# A nanobody against the diversity-generating retroelement protein Avd

Target, an archaeal Avd protein: MLFDLKLYKETYNFLLYIYPEINKFPKSDKYSLGEDIKKTTISLMSNIVLFSKHNENTLKEADKNLELLRIYIRLSFDLKIISFKKYEVISRQLNDIGNLLGGLLKQKI

Starting nanobody, numbered sequentially along the chain: DVQLQASGGGSVQAGGSLRLSCVASQNIFSTFASGWYRQVPGSQRERVALIHESVILYAGSVEGRFTISRDNAKNSIYLQMNNLKPEDSAVYYCRAAGRDDYWGQGTQVTVSS

Co-folded model of the target and the binder:
């Protein structure tokens, strides 16, 4: 079921984590890069739900969403919007999501 | 870089049991799709057992006889093989698949009549 997937739970937890962090962004970044991060995370979650609940072939699209998130988070760090400590926390969360997603893709589950 | 070390193979009479172990150098089995494959010379590797998330799958030929398990605290997965048959003879490999794909070196299982 949907809530039995660790992939879903970890992605949802990331969403809960990242929204308050984006609210701390400088105003110009919050409504540009921050908005892109939020939209891409919602798309990632949507693709996981469509796969899990509706048996749609959306995991490759989820993988693309995740790749963009990694880029956006690295950019946020390089632009000094987030600290190295925050970057490390977020990177570990995205890596865990990536491994869970990759397992489904590589094992054709 | 992650290394997988497989062990527990050996020779056993038909009807016997063996327990395979695979130890990872890092904590990966909590997120990677993890499993056991086997290969007879001249054939492709076949998936024997898989554990990923809450899902466990077995090849039909081993279902009911083999049990995969995971111990994340020990960075290990296991394959308990009961009621072994000569056709189970093969090199057994553990695999962890996530963003990357890692294979163990293999452990030989030989089941004699």
């Amino acid at each position: 079921m949907l809530f039995d997937l660790k992939l879903y739970k970890e992605t949802y937890n990331f969403l809960l984590y990242i929204y308050p962090e984006i609210n701390k962004f400088p105003k110009s970044d919050k409504y540009s890069l921050g908005e892109d991060i939020k939209k891409t995370t919602i798309s990632l979650m949507s693709n996981i739900v469509l796969f899990s609940k509706h048996n749609e072939n959306t995991l490759k699209e989820a993988d693309k969403n995740l790749e963009l998130l990694r880029i956006y988070i690295r950019l946020s760090f390089d632009l000094k919007i987030i600290s190295f400590k925050k970057y490390e926390v977020i990177s570990r969360q995205l890596n865990d999501i990536g491994n869970l997603l990759g397992g489904l893709l590589k094992q054709k589950i | 870089d992650v290394q997988l070390q497989a062990s527990g193979g050996g020779s056993v009479q038909a009807g016997g049991s063996l327990r395979l172990s695979c130890v990872a150098s890092q904590n990966i089995f909590s997120t990677f799709a993890s499993g056991w494959y086997r290969q007879v010379p001249g054939s492709q590797r076949e998936r024997v057992a898989l554990i990923h998330e809450s899902v466990i799958l077995y090849a039909g030929s081993v279902e009911g006889r083999f049990t995969i398990s995971r111990d994340n605290a020990k960075n290990s997965i296991y394959l308990q093989m009961n009621n072994l048959k000569p056709e189970d003879s093969a090199v057994y490999y553990c695999r962890a698949a996530g963003r990357d794909d890692y294979w163990g070196q293999g452990t030989q299982v030989t089941v004699s009549s």

All structures here are models, and every gain, loss or lack of change is a computed estimate, not a measurement.

1. D101→E is predicted to bind worse than the starting design, our initial baseline. The aspartate sits in CDR3 against the target's K106. Glutamate keeps the negative charge but holds it one methylene farther out, so reach may matter here as well as charge. The variant cannot be placed reliably on the target, which leaves that an inference.

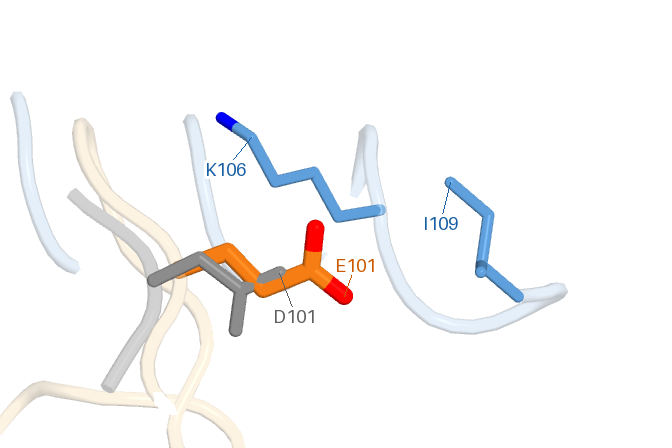
D101→E near target K106 and I109, with the old side chain in gray, the new one in orange and target residues in blue. In every panel, a dashed line is a polar contact in that particular model; the description keeps to bonds found in a majority of the models.

2. With R99→K, the modelled interaction gets much weaker. This CDR3 arginine lies against the target's R70, G98 and N99 and hydrogen-bonds to its N95, while its backbone bonds to target N99 and K106. The variant's pose is uncertain, but lysine keeps the positive charge next to R70 while giving up the flat guanidinium group, which probably supplies useful packing and hydrogen-bond geometry.

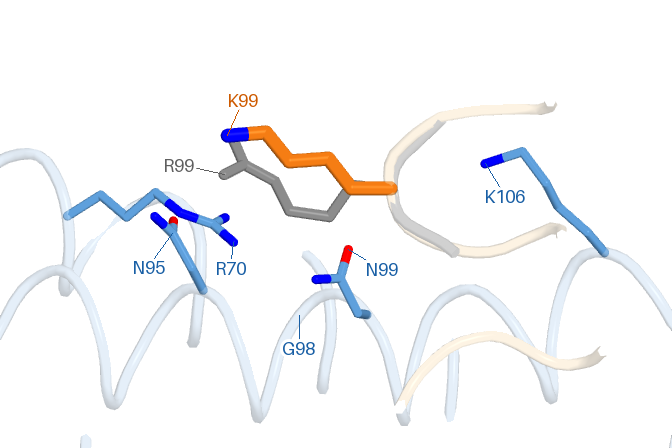
R99→K, overlaid on the baseline pose, with target R70, N95, G98, N99 and K106.

3. The CDR3 swap G98→D is computed to be strongly unfavorable. The binder's glycine hydrogen-bonds through its backbone to target K106. An acid near a lysine sounds attractive, yet no dependable binding mode emerges. The loop may need glycine's backbone freedom, or there may be no room for a side chain against the helix.

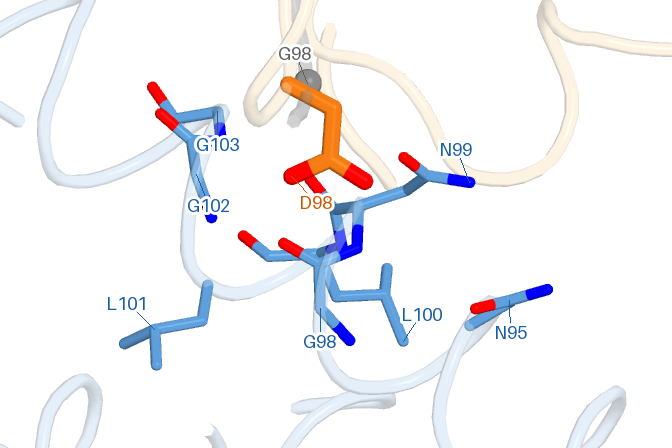
G98→D, overlaid on the baseline pose, beside the target stretch from N95 to G103.

4. Predicted affinity is far lower with E53→M. In CDR2, the glutamate rests against target L5, K6 and L100 and hydrogen-bonds to the backbone of K6 and L7. Methionine could suit the leucines, but it cannot replace a carboxylate as an acceptor for backbone NH groups. That is the likely cost, although the model does not settle on a placement.

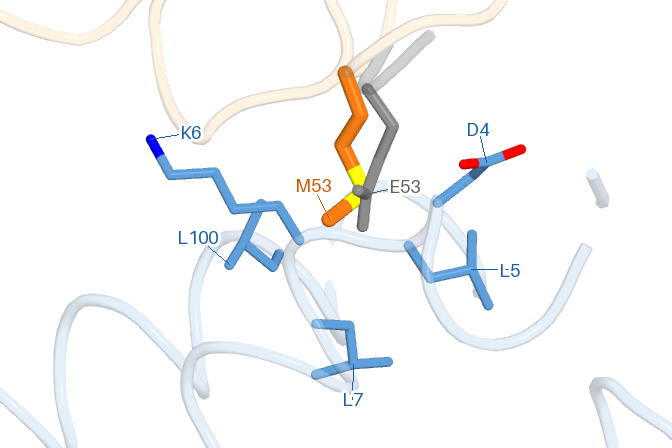
E53→M, overlaid on the baseline pose, with target D4, L5, K6, L7 and L100.

5. R99→G is expected to be a much weaker binder, and its docking is unresolved. Removing the side chain relieves any repulsion from target R70, but also removes the group that bonds to target N95 and covers the neighboring helix surface. Those contacts seem to be worth more than the like charge costs.

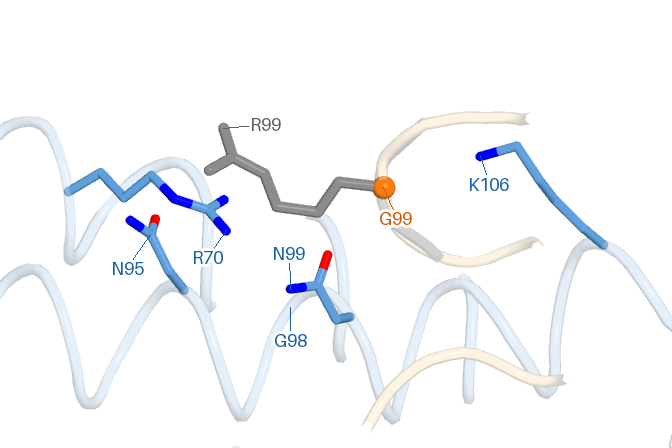
R99→G, overlaid on the baseline pose, with target R70, N95, G98, N99 and K106.

6. For R99→Y, the modelled interaction gets weaker, though less severely than with lysine or glycine. A flat aromatic ring might recover some of arginine's packing against target R70 and N99 without reproducing its hydrogen bonding. The pose is too uncertain to confirm this, and the baseline keeps its arginine.

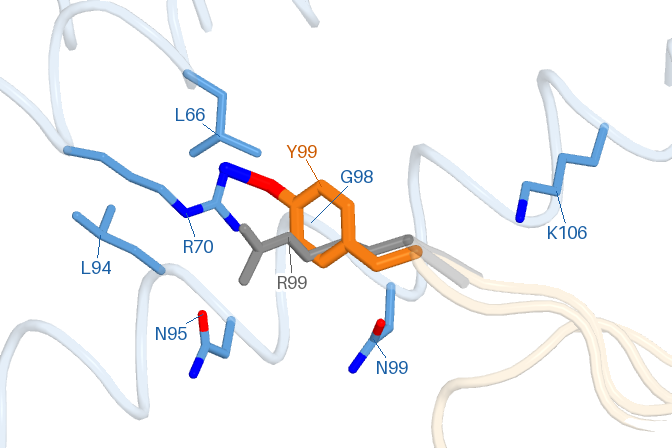
R99→Y among target L66, R70, L94, N95, G98, N99 and K106.

7. D101→V is predicted to bind far worse. Valine puts a branched, nonpolar group where aspartate met target K106, and the complex is no longer well defined. Since glutamate was the milder setback, the position appears to want a negative charge, preferably on a short side chain.

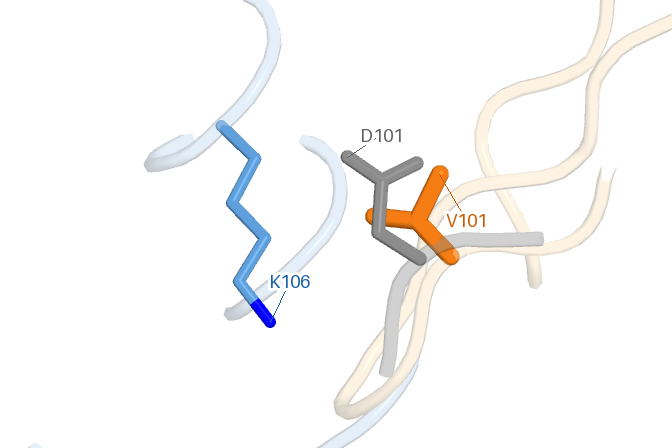
D101→V beside target K106.

8. In CDR1, F32→W gives much lower predicted affinity. The phenylalanine lies against target N99, and tryptophan stays aromatic while adding bulk. There are no trustworthy new contacts to examine, but the larger ring may crowd the helix or disturb the binder's own loop.

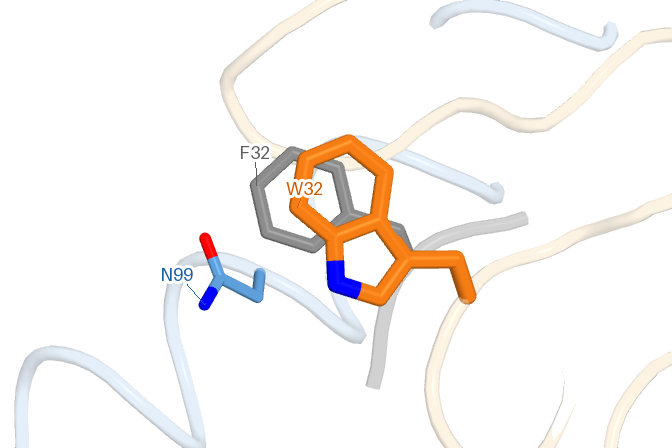
F32→W beside target N99.

9. H52→S is computed to be highly unfavorable. This CDR2 histidine hydrogen-bonds to the backbone of target L100 and fits against L100, G103, L104 and I109. Serine can also hydrogen-bond, but it is probably too short to reach that backbone or fill the mostly nonpolar patch. Where the variant would sit is unclear.

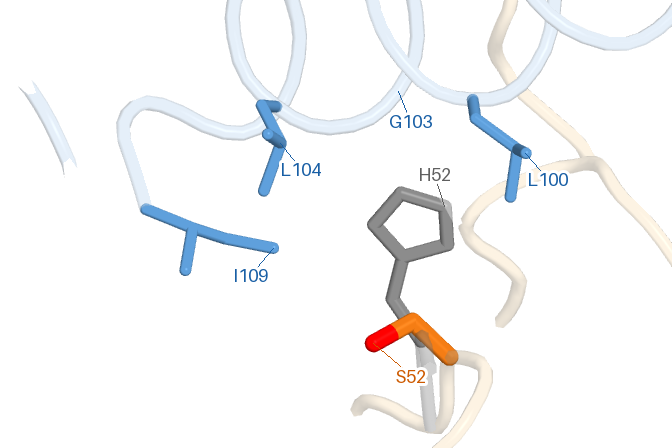
H52→S, overlaid on the baseline pose, with target L100, G103, L104 and I109.

10. F32→L makes the modelled interaction far weaker, with no reliable docking. Leucine is still hydrophobic, but it offers target N99 no flat ring. With both a larger and a smaller residue disfavored, phenylalanine's particular shape seems important, though the contact with N99 alone hardly explains so large an effect.

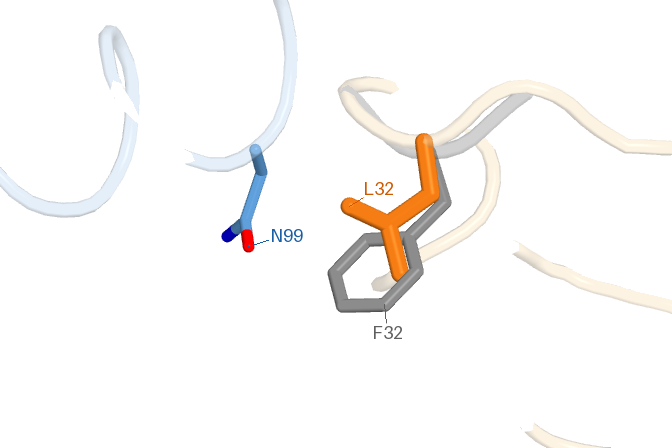
F32→L, overlaid on the baseline pose, beside target N99.

11. E53→V is expected to make a much weaker binder. Valine is short and has no way to accept the hydrogen bonds that glutamate takes from the backbone of target K6 and L7. The pose is again doubtful, but methionine and valine together suggest that nonpolar contact cannot stand in for this polar anchor.

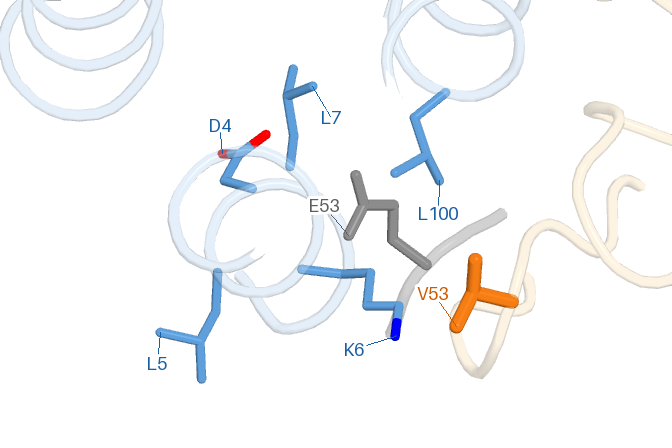
E53→V with target D4, L5, K6, L7 and L100.

12. Predicted affinity is lower for A33→M. The CDR1 alanine sits against target G103 and Q107, where a glycine lets the binder come very close to the helix. A long methionine may hold the surfaces apart, although the model cannot position it with confidence. The starting design remains the baseline.

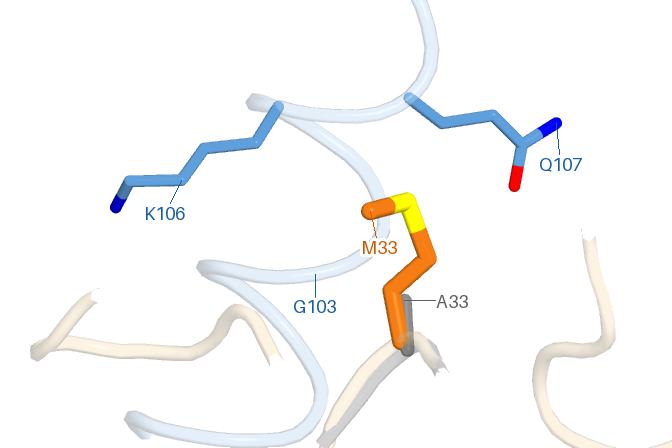
A33→M facing target G103, K106 and Q107.

13. R95→Q is predicted to bind better and becomes the baseline. The binder's arginine, at the base of CDR3, only grazes target K106 and Q107, whereas the glutamine hydrogen-bonds to Q107. Elsewhere, binder D101 now forms a salt bridge with K106 and binder V55 meets target I109, while binder A33 loses its packing with Q107 and binder A97 its packing with K106. Removing a positive charge near K106 plausibly helps that lysine pair with the aspartate, so the benefit may extend beyond the new hydrogen bond.

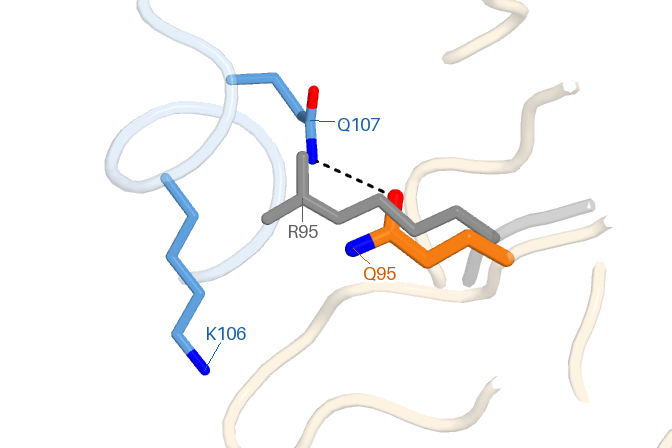
R95→Q beside target K106 and Q107.

14. Adding S30→W to the new baseline makes the modelled interaction stronger, and the swap is carried forward. The CDR1 serine contributed a backbone hydrogen bond to target K6. Tryptophan instead lies against target K6, E10 and D96. Charged residues have aliphatic stems that a broad ring can cover, and that added surface probably outweighs the original bond.

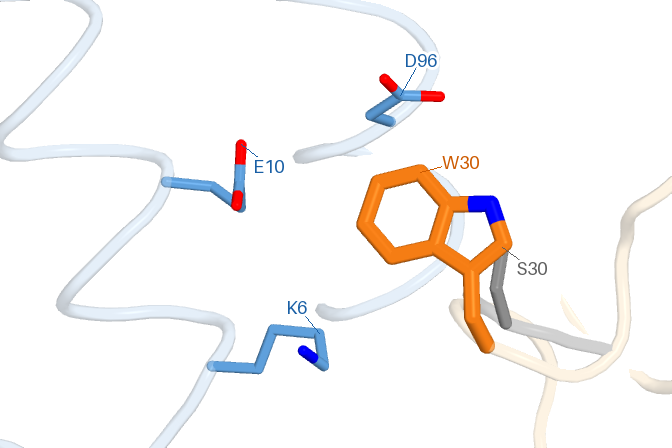
S30→W with target K6, E10 and D96.

15. F32→L, now on the baseline carrying Q95 and W30, is predicted to bind much worse. The phenylalanine's contact with target N99 again gives way to a poorly defined complex. The gains elsewhere do not appear to make this ring dispensable, and F32 stays.

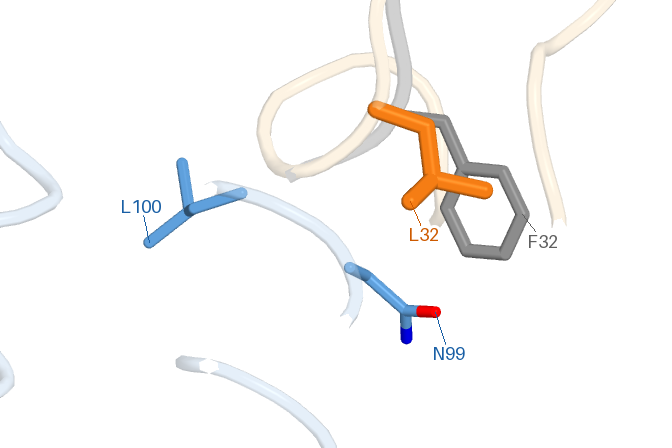
F32→L, overlaid on the baseline pose, with target N99 and L100.

16. T31→R is computed to be strongly unfavorable. The CDR1 threonine nestles against target D96 and L100. Arginine could in principle pair with D96, but no credible pose supports that. A compact residue probably fits this spot better than a long, charged one lying next to a leucine.

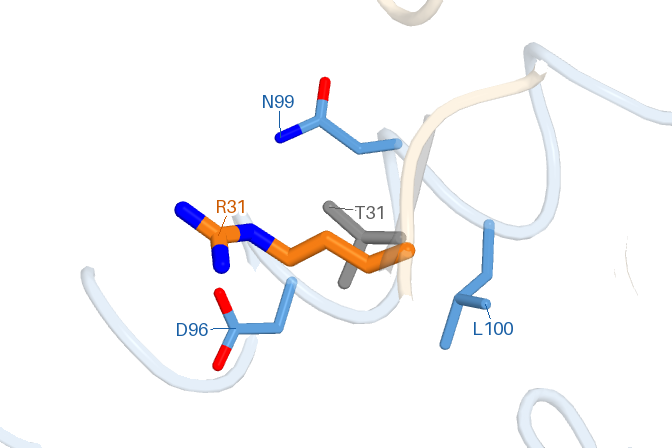
T31→R with target D96, N99 and L100.

17. With A97→N, predicted affinity is far lower. In the baseline, this CDR3 alanine only brushes target N99, G103 and Q107. The variant's placement is unreliable, so the contacts do not explain the drop. One possibility is that the amide is partly buried without a suitable hydrogen-bond partner.

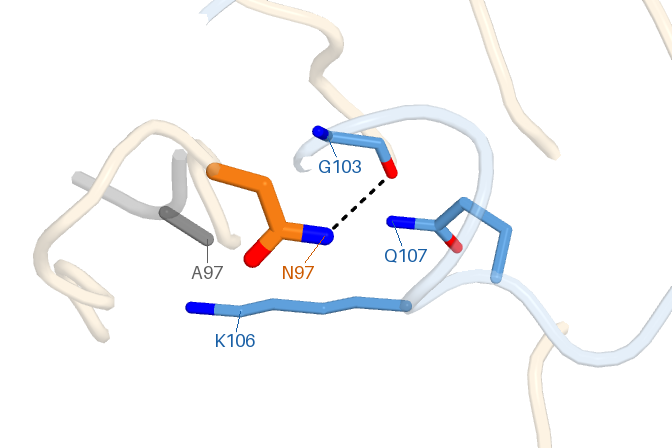
A97→N facing target G103, K106 and Q107.

18. A97→V is expected to be a stronger binder and is kept. Where alanine made only glancing contact, valine sits against target K106 and Q107. It is close to asparagine in size, so their opposite outcomes suggest that the space takes a little more bulk, provided it is nonpolar and suitably shaped.

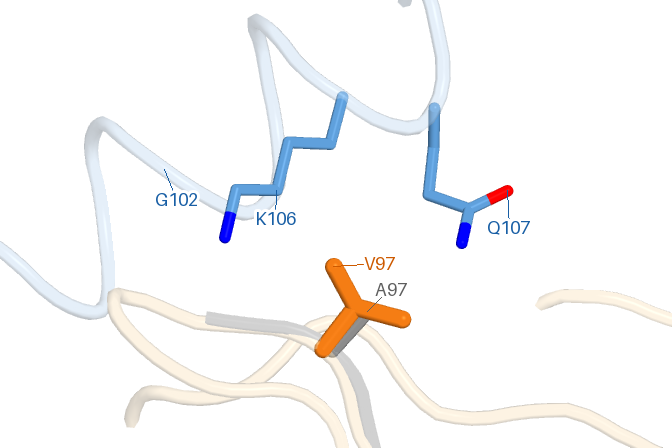
A97→V with target G102, K106 and Q107.

The best design combines S30→W + R95→Q + A97→V. It is predicted to bind far better than the starting nanobody, with moderate confidence in the modelled interface.

Final nanobody: DVQLQASGGGSVQAGGSLRLSCVASQNIFWTFASGWYRQVPGSQRERVALIHESVILYAGSVEGRFTISRDNAKNSIYLQMNNLKPEDSAVYYCQAVGRDDYWGQGTQVTVSS

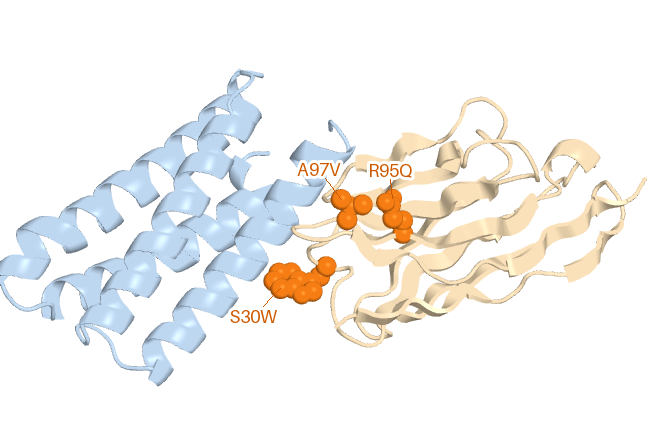
The final complex, with the target in pale blue, the binder in pale orange and the side chains that differ from the start as orange spheres.

The predictions favor a binder that lies closely along the target helix from N95 to Q107 and also reaches the segment from L5 to E10. In CDR2, they favor a carboxylate at position 53 for the backbone of target K6 and L7, and histidine at 52 to cover the patch around target L100 and L104 while bonding to the backbone. Binder L50 and V55 add nonpolar contact with target I109. In CDR1, they favor a broad aromatic at 30, phenylalanine at 32 and compact residues at 31 and 33.

In CDR3, the preferred residues are a neutral amide at 95, a small branched hydrophobe at 97, glycine at 98, arginine at 99 and aspartate at 101. These mostly engage target K106 and Q107, helped by framework R47 bonding to Q107, while the arginine at 99 reaches target N95 and is favored despite the nearby R70.

The computed results argue against nonpolar replacements for the binder's acidic residues, shrinking H52, long side chains at 31 or 33, and an amide at 97. Even conservative swaps at 32, 99 and 101 are disfavored. The predicted gains come from positions whose side chains were contributing little, with the established anchors left in place.